# Side-chain changes in a minibinder against a CopG domain protein

The target is a ribbon-helix-helix CopG domain-containing protein from Sphingomonadales: MSNEKPSPGRKLKRISVSLQEDQYIGLEEIAEDMGIGLSDAAREAINSYLLKEHWGNTVGKLAEAEIAKGLTNEAVLEKVLAKFPHAKTSRESIAWYRSMMRRDDPTIPTDREARVRTEG

The starting binder has 69 residues: QSKREKLREFAKEVVAYLKNGEKADDWTDDILENFSELQKKIAKKIKGKSDEEAVKIALKEFYKKGAAQ

Here is the predicted structure of the unmutated complex.
């Protein structure tokens, strides 16, 4: 008779999985490289897989496509959450995508420039 | 360079800015505006931390916001 007692005050669901050695080692290397815990690395891997495989496209690809069209960070976020309602995407993550794209392509508008175009 | 690697380098830039006022040469005004609230949160958490620990803290905050998915 199994006993599943979720911890009050925690907002996570718990499952138990066995990993192949190379999966475990890979997660440890990622966790060390990123300065996060092993559980955080595992959650990130699961989140990336679910976003990729269950919604057809990654959040990042959608965000980048909409940024390239000239949308504001707010409008991009709205489109991302409409397609990926379980994503943890935020205005800050859209801003990060925009900033990285602008390093490679300065013709990508800033959020302010996009707002002027939309409001003008 | 992977999105994860780009985010780690950006986290290093943010820490350098918050600790020493060192703004990366290619930062535009929109970076400062877009990250102002997140930077304040990170600044509070990295107080008294080593550079290495501060970068880990900043990186975690960006991951909480969904960066580099």
């Amino acid at each position: 008779m199994s006993n599943e007692k979720p911890s009050p005050g925690r907002k996570l669901k718990r499952i138990s999985v066995s990993l192949q050695e190379d999966q475990y080692i890979g997660l440890e290397e990622i966790a060390e490289d990123m300065g996060i815990g092993l559980s955080d690395a595992a959650r990130e891997a699961i989140n990336s897989y679910l976003l990729k495989e269950h919604w057809g496209n990654t959040v990042g690809k959608l965000a980048e496509a909409e940024i390239a069209k000239g949308l504001t960070n707010e409008a991009v976020l709205e489109k991302v959450l409409a397609k990926f309602p379980h994503a943890k995407t935020s205005r800050e993550s859209i801003a990060w995508y925009r900033s990285m794209m602008r390093r490679d392509d300065p013709t990508i508008p800033t959020d302010r420039e996009a707002r002027v175009r939309t409001e003008g | 360079q992977s999105k994860r690697e780009k985010l780690r380098e950006f986290a290093k830039e943010v820490v350098a800015y918050l600790k020493n006022g060192e703004k990366a040469d290619d930062w535009t005004d929109d970076i400062l505006e877009n990250f102002s609230e997140l930077q304040k949160k990170i600044a509070k958490k990295i107080k008294g931390k080593s550079d290495e620990e501060a970068v880990k803290i900043a990186l975690k905050e960006f991951y909480k916001k969904g960066a580099a998915q």

The site centres on a target helix bearing Glu92, Ala95, Trp96, Tyr97, Met100 and Arg103, with the target's Thr110, Asp111 and Arg112 nearby. All structures and outcomes here are computed predictions, and none has been measured. Each mutant is made from and compared with the best design so far, called the reference.

Mutant 1. Binder Asp30, in helix 2, rests against target Thr110. Following D30E, how does binding compare with the reference? Prediction: It is worse. No reliable binding arrangement emerges, so contacts cannot explain the cost of the longer acid here.

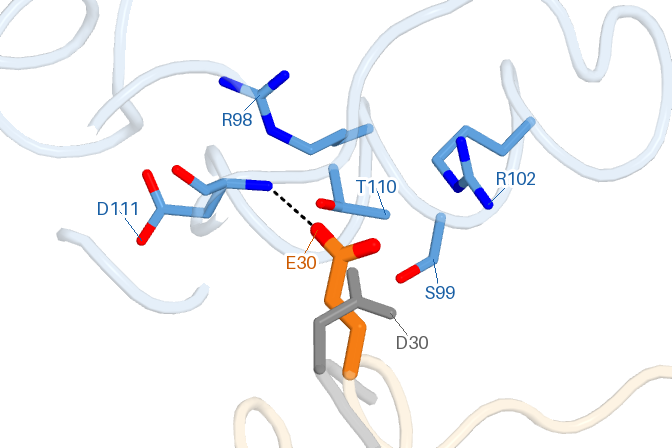
D30E near target Thr110 and Asp111, with the old side chain gray, the new one orange and target residues blue. Each close-up shows one of several predicted models, with close polar atoms joined by dashes; some don't hold up in repeat predictions, and the text doesn't count them.

Mutant 2. Binder Arg4 (helix 1) touches target Met34, and binder Lys56 (helix 3) touches target Gly35. Does the design bind better with R4Y/K56Y? Prediction: No, worse. The binder's placement becomes uncertain. Rigid rings may fit this surface less well than flexible, positive chains.

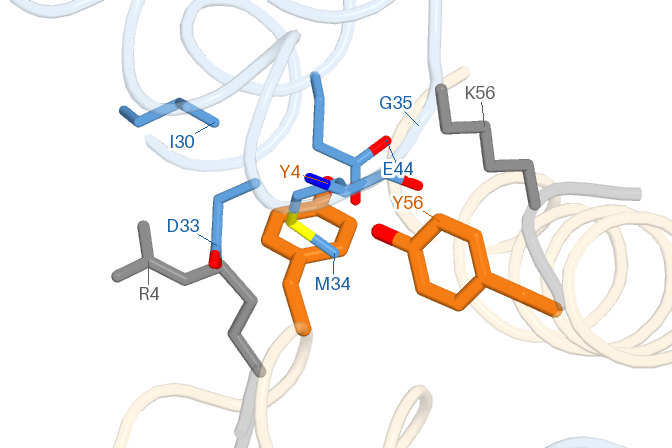
R4Y/K56Y overlaid on the earlier pose, near target Met34 and Gly35.

Mutant 3. In helix 1, binder Phe10 lies against target Trp96 and Met100, while binder Glu13 forms a salt bridge with target Arg103. What consequence does F10M/E13W have? Prediction: Binding becomes weaker. No dependable complex is modelled. Losing the phenyl ring, the charge pair or both could be responsible.

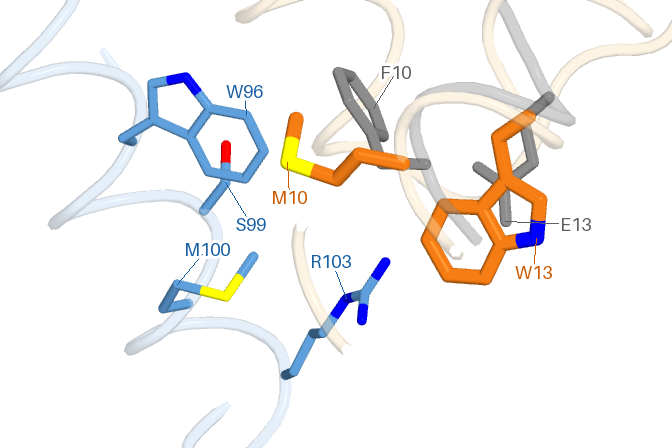
F10M/E13W with target Trp96, Met100 and Arg103.

Mutant 4. The binder's last residue, Gln69, hydrogen-bonds through its backbone to target Tyr97. Does Q69M make a better or a worse binder? Prediction: A worse binder. Its position on the target is unresolved, and since methionine could make the same backbone bond, the cause is unclear.

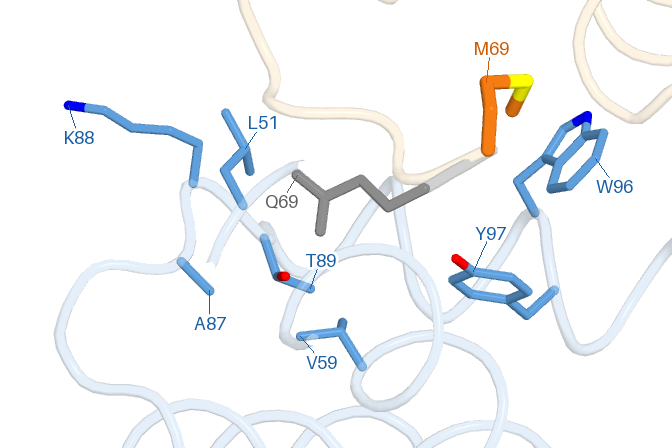
Q69M with target Val59, Trp96 and Tyr97.

Mutant 5. Binder Lys3 pairs with target Glu64 and touches target Trp96 and Tyr97. Binder Arg8 hydrogen-bonds to the target's Asp33 backbone, binder Glu13 pairs with target Arg103, and binder Phe35 contacts target Glu92, Ala95 and Trp96. Is binding stronger or weaker with K3I/R8E/E13N/F35L? Prediction: Weaker. The binder finds no clear placement. Removing two salt bridges and a ring is plausibly costly, though no single change can be blamed.

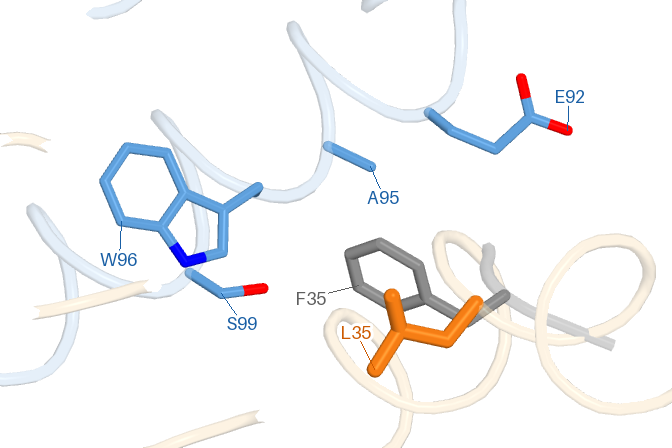
F35L overlaid on the earlier pose, near target Glu92, Ala95 and Trp96.

Mutant 6. In helix 2, binder Asn34 touches target Ala95, and its neighbour Phe35 meets target Glu92, Ala95 and Trp96. What happens if N34E/F35I is introduced? Prediction: Binding decreases. No trustworthy arrangement results. Isoleucine may cover less surface than the ring, or the new acid may repel target Glu92. The starting design remains the reference.

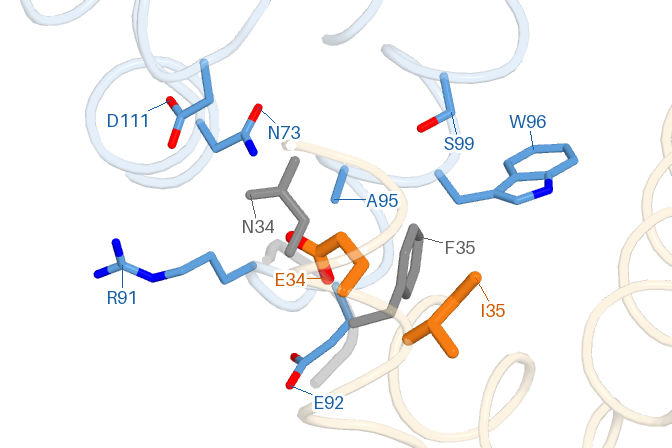
N34E/F35I overlaid on the earlier pose, near target Glu92, Ala95 and Trp96.

Mutant 7. Ala67, in the binder's tail, touches target Trp96. Following A67F, how does binding compare with the reference? Prediction: It is far better. Binder Phe67 reaches target Glu92, Ser93 and Trp96, although binder Lys3 loses contact with that tryptophan. The ring probably buries helix surface that a methyl group leaves exposed. This mutant becomes the reference.

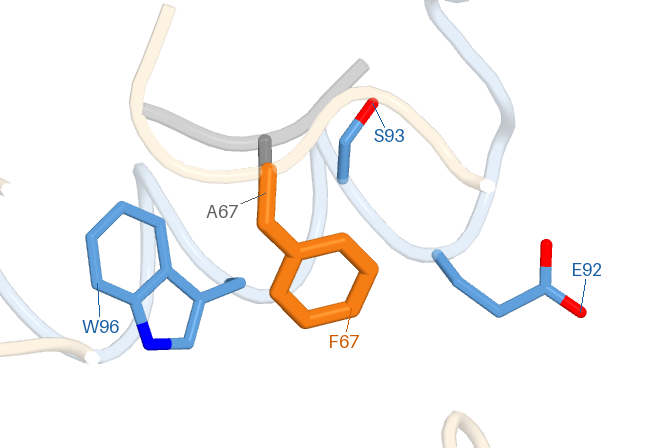
A67F with target Glu92, Ser93 and Trp96.

Mutant 8. Binder Asn34 touches target Ala95, while binder Lys60, in helix 3, has no lasting partner. Does the design bind better with N34L/K60R? Prediction: No, about the same. The leucine only grazes target Asn73, Arg91, Glu92 and Ala95, and the arginine brushes target Gly37. Binder Tyr63 gains a backbone hydrogen bond to target Lys88, perhaps offset as binder Asp30 nears the like-charged target Asp111 and binder Phe35 leaves target Ala95. Neither change is kept.

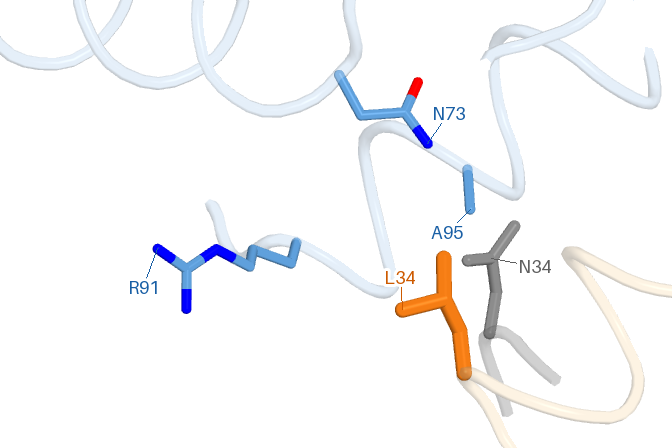
N34L with target Asn73, Arg91 and Ala95.

Mutant 9. In the reference, binder Asp30 only skims target Thr110, and binder Asn34 rests on target Ala95. What consequence does D30E/N34S have? Prediction: Binding becomes stronger. Binder Glu30 lies against target Thr110 and Asp111 and hydrogen-bonds to the backbone of target Asp111 and Arg112. The serine lightly touches target Glu92 and Ala95. Glutamate's reach may help, but D30E alone fared worse in mutant 1, so any benefit seems to depend on binder Ser34 or Phe67. Both changes carry forward.

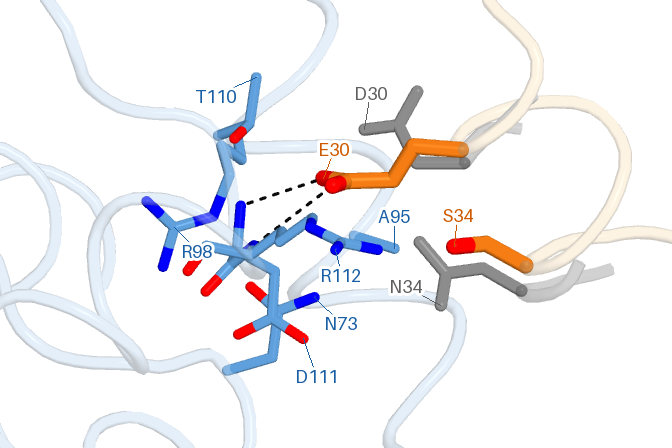
D30E/N34S with target Ala95, Thr110, Asp111 and Arg112.

Mutant 10. Binder Arg8 now lacks a steady partner, and binder Trp27 grazes target Arg103. In the binder's tail, Ala68 touches target Trp96, and Gln69 contacts target Val59 and Tyr97. Is binding stronger or weaker with R8K/W27F/A68F/Q69N? Prediction: Far weaker. Binder Lys8 pairs with target Asp33, while binder Phe27 makes no lasting contact. Binder Phe68 sits on target Met34, Ile36 and Glu44 instead of Trp96, and binder Asn69 lacks the bond to target Tyr97. Binder Lys3 trades its salt bridge with target Glu64 for a hydrogen bond to that tyrosine. The redirected tail and lost charge pair may outweigh the gains.

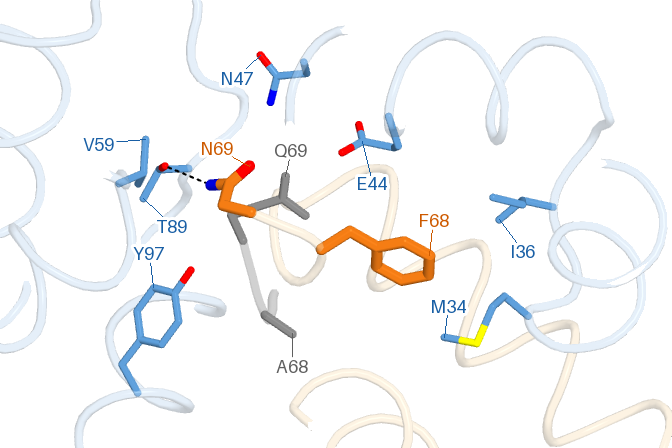
A68F/Q69N with target Met34, Ile36, Glu44 and Val59.

Mutant 11. Binder Gln69 touches target Val59 and bonds through its backbone to target Tyr97. What happens if Q69K is introduced? Prediction: Binding decreases. Lysine keeps both contacts, so they do not explain the decline. Mutant 9 remains the reference.

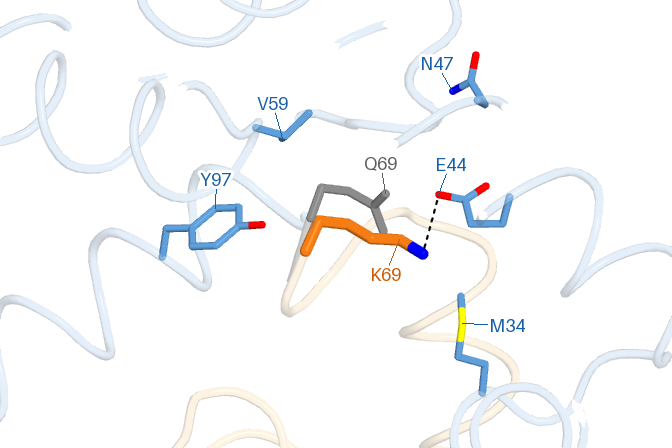
Q69K with target Val59 and Tyr97.

Mutant 12. Binder Ile31, in helix 2, touches target Ser99, and binder Ala68 touches target Trp96. Binder Arg4 and Lys44 have no steady target partners. Does R4K/I31T/K44E/A68P make a better or a worse binder? Prediction: A better binder. Binder Pro68 meets target Trp96 and Tyr97, while the other new residues make no lasting contact. Binder Lys3 regains target Trp96 but leaves Gly60, and binder Gln69 releases target Val59 and Tyr97. Proline may stiffen the tail against the two rings, though its effect is not isolated. All four changes carry forward.

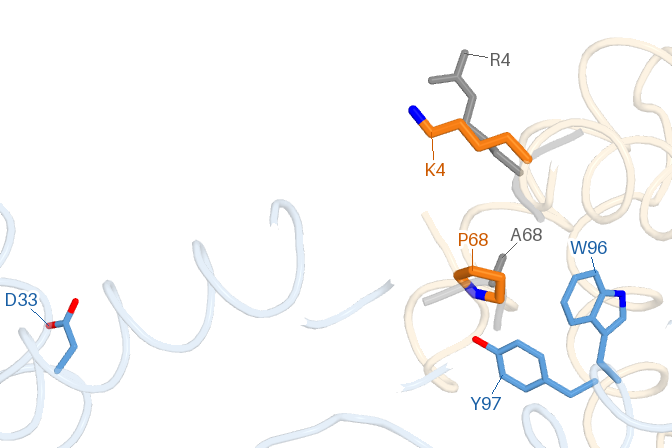
R4K/A68P with target Asp33, Trp96 and Tyr97.

Mutant 13. Binder Glu30 hydrogen-bonds to the backbone of target Asp111 and Arg112, and binder Glu33 forms a salt bridge with that arginine. Following E30K/E33A, how does binding compare with the reference? Prediction: It is worse. The lysine merely brushes target Asp111, and the alanine has no steady partner. This patch probably prefers acids, which can accept backbone hydrogen bonds and balance arginine's charge.

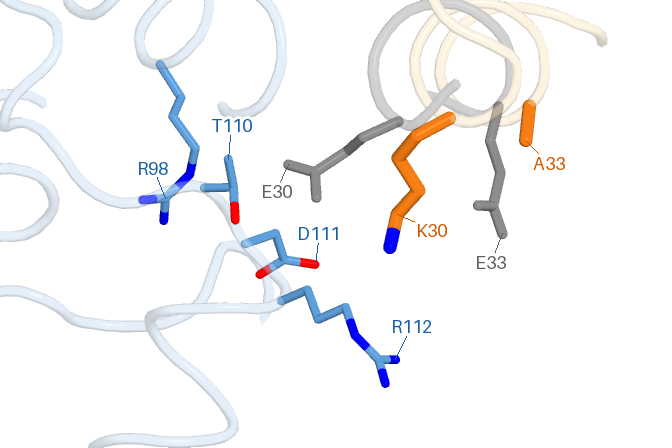
E30K/E33A with target Thr110, Asp111 and Arg112.

Mutant 14. Binder Lys6, in helix 1, lies along target Trp96 and Met100 and pairs with target Asp104. Binder Glu30 holds the target's Thr110 to Arg112 stretch. Does the design bind better with K6R/E30K? Prediction: No, far worse. Binder Arg6 preserves the old contacts, but binder Lys30 loses hold of the target. E30K is the likelier culprit, although the milder decline in mutant 13 suggests that the accompanying change matters too.

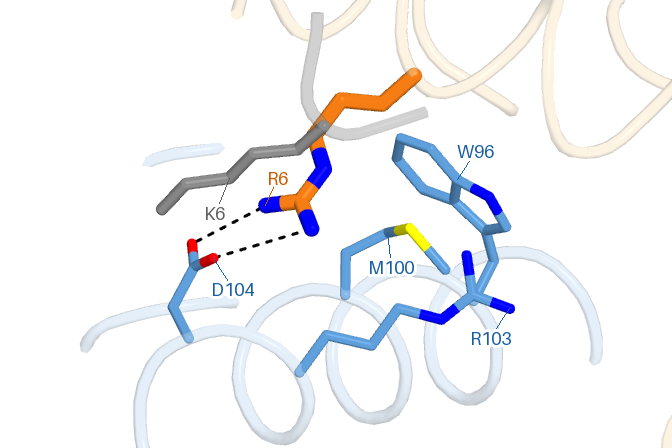
K6R with target Trp96, Met100 and Asp104.

Mutant 15. Binder Leu7, in helix 1, touches target Trp96, and binder Pro68 touches target Trp96 and Tyr97. What consequence does L7Y/P68F have? Prediction: Binding becomes far weaker. No convincing complex emerges. The larger rings may crowd the tryptophan, or the tail may lose a useful shape.

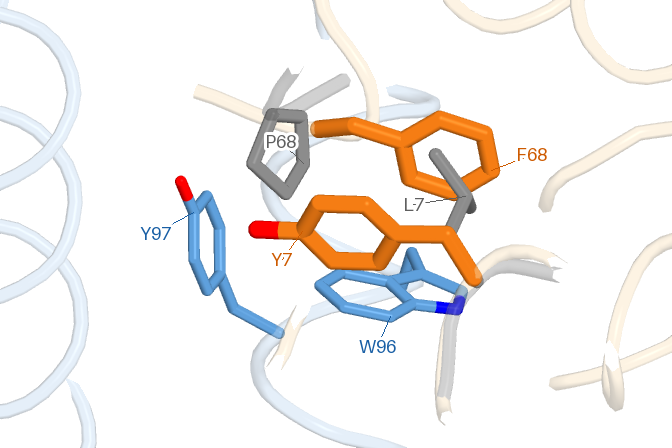
L7Y/P68F overlaid on the earlier pose, near target Trp96 and Tyr97.

Mutant 16. Binder Pro68 rests on target Trp96 and Tyr97, while binder Gln69 now only skims target Lys52. Does P68F/Q69N make a better or a worse binder? Prediction: A far worse binder. The phenylalanine finds no steady partner, and the asparagine grazes target Gly60 and Tyr97. The binder shifts, and its Lys3 leaves target Tyr97. Phenylalanine probably suits binder position 68 poorly, as mutants 10 and 15 also suggest, though it is never tested alone.

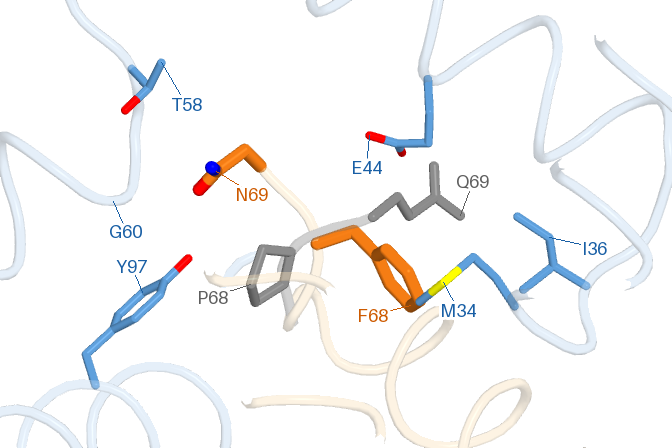
P68F/Q69N near target Gly60 and Tyr97, with the old binder overlaid on the new pose.

Mutant 17. Binder Ala24, in a loop, brushes target Arg103, and binder Glu44 has no steady target partner. Binder Glu30 holds target Thr110 to Arg112, and binder Pro68 meets target Trp96 and Tyr97. Is binding stronger or weaker with A24P/E30D/E44K/P68A? Prediction: Weaker. Contacts at binder positions 24 and 44 are unchanged. Binder Asp30 keeps the backbone bonds but stops packing against target Arg112 and sits near the negative target Asp111. Binder Ala68 loses target Tyr97, although binder Gln69 recovers its earlier contacts. Charge repulsion or a looser tail could explain the decline.

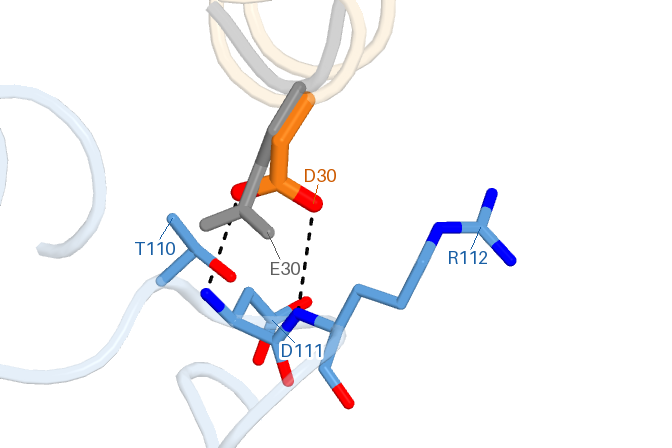
E30D near target Thr110, Asp111 and Arg112, with the old binder overlaid on the new pose.

The best design is mutant 12, which carries R4K/D30E/I31T/N34S/K44E/A67F/A68P. Its interface is modelled with confidence, and it is predicted to bind far better than the start.

Its sequence is: QSKKEKLREFAKEVVAYLKNGEKADDWTDETLESFSELQKKIAEKIKGKSDEEAVKIALKEFYKKGFPQ

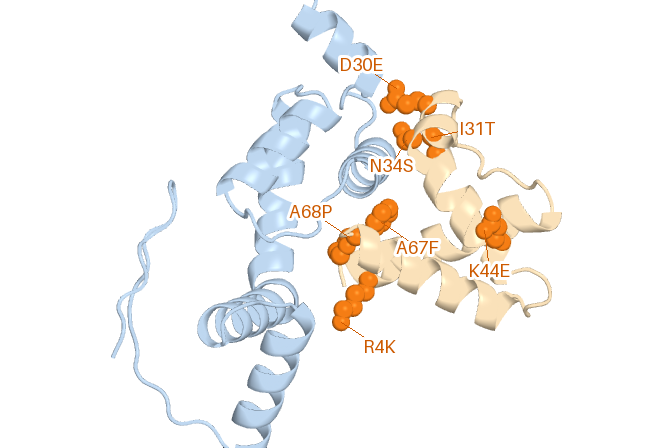
The final complex, with the target pale blue, the binder pale orange and side chains that differ from the start as orange spheres.

The predictions favor a binder that surrounds target Trp96 with nonpolar surface, supplied by binder Leu7, Phe10, Phe35, Phe67 and Pro68 and the carbon chains of binder Lys3 and Lys6. The aromatic ring at position 67 is the only gain traced to a single change. Nearby, the backbone of binder Lys65 hydrogen-bonds to target Ser90 and Ser93.

Around this core, the predictions favor complementary charges: binder Lys3 and Lys6 face target Glu64 and Asp104, binder Glu13 and Asp26 face target Arg103, and binder Glu33 faces target Arg112. Glutamate at binder position 30 is favored in the company of Ser34 and Phe67. The binder substitutions to avoid, judging mostly from combined changes, are lysine at 30, phenylalanine at 68 and loss of the rings at 10 or 35. Methionine and lysine at 69 are each disfavored on their own.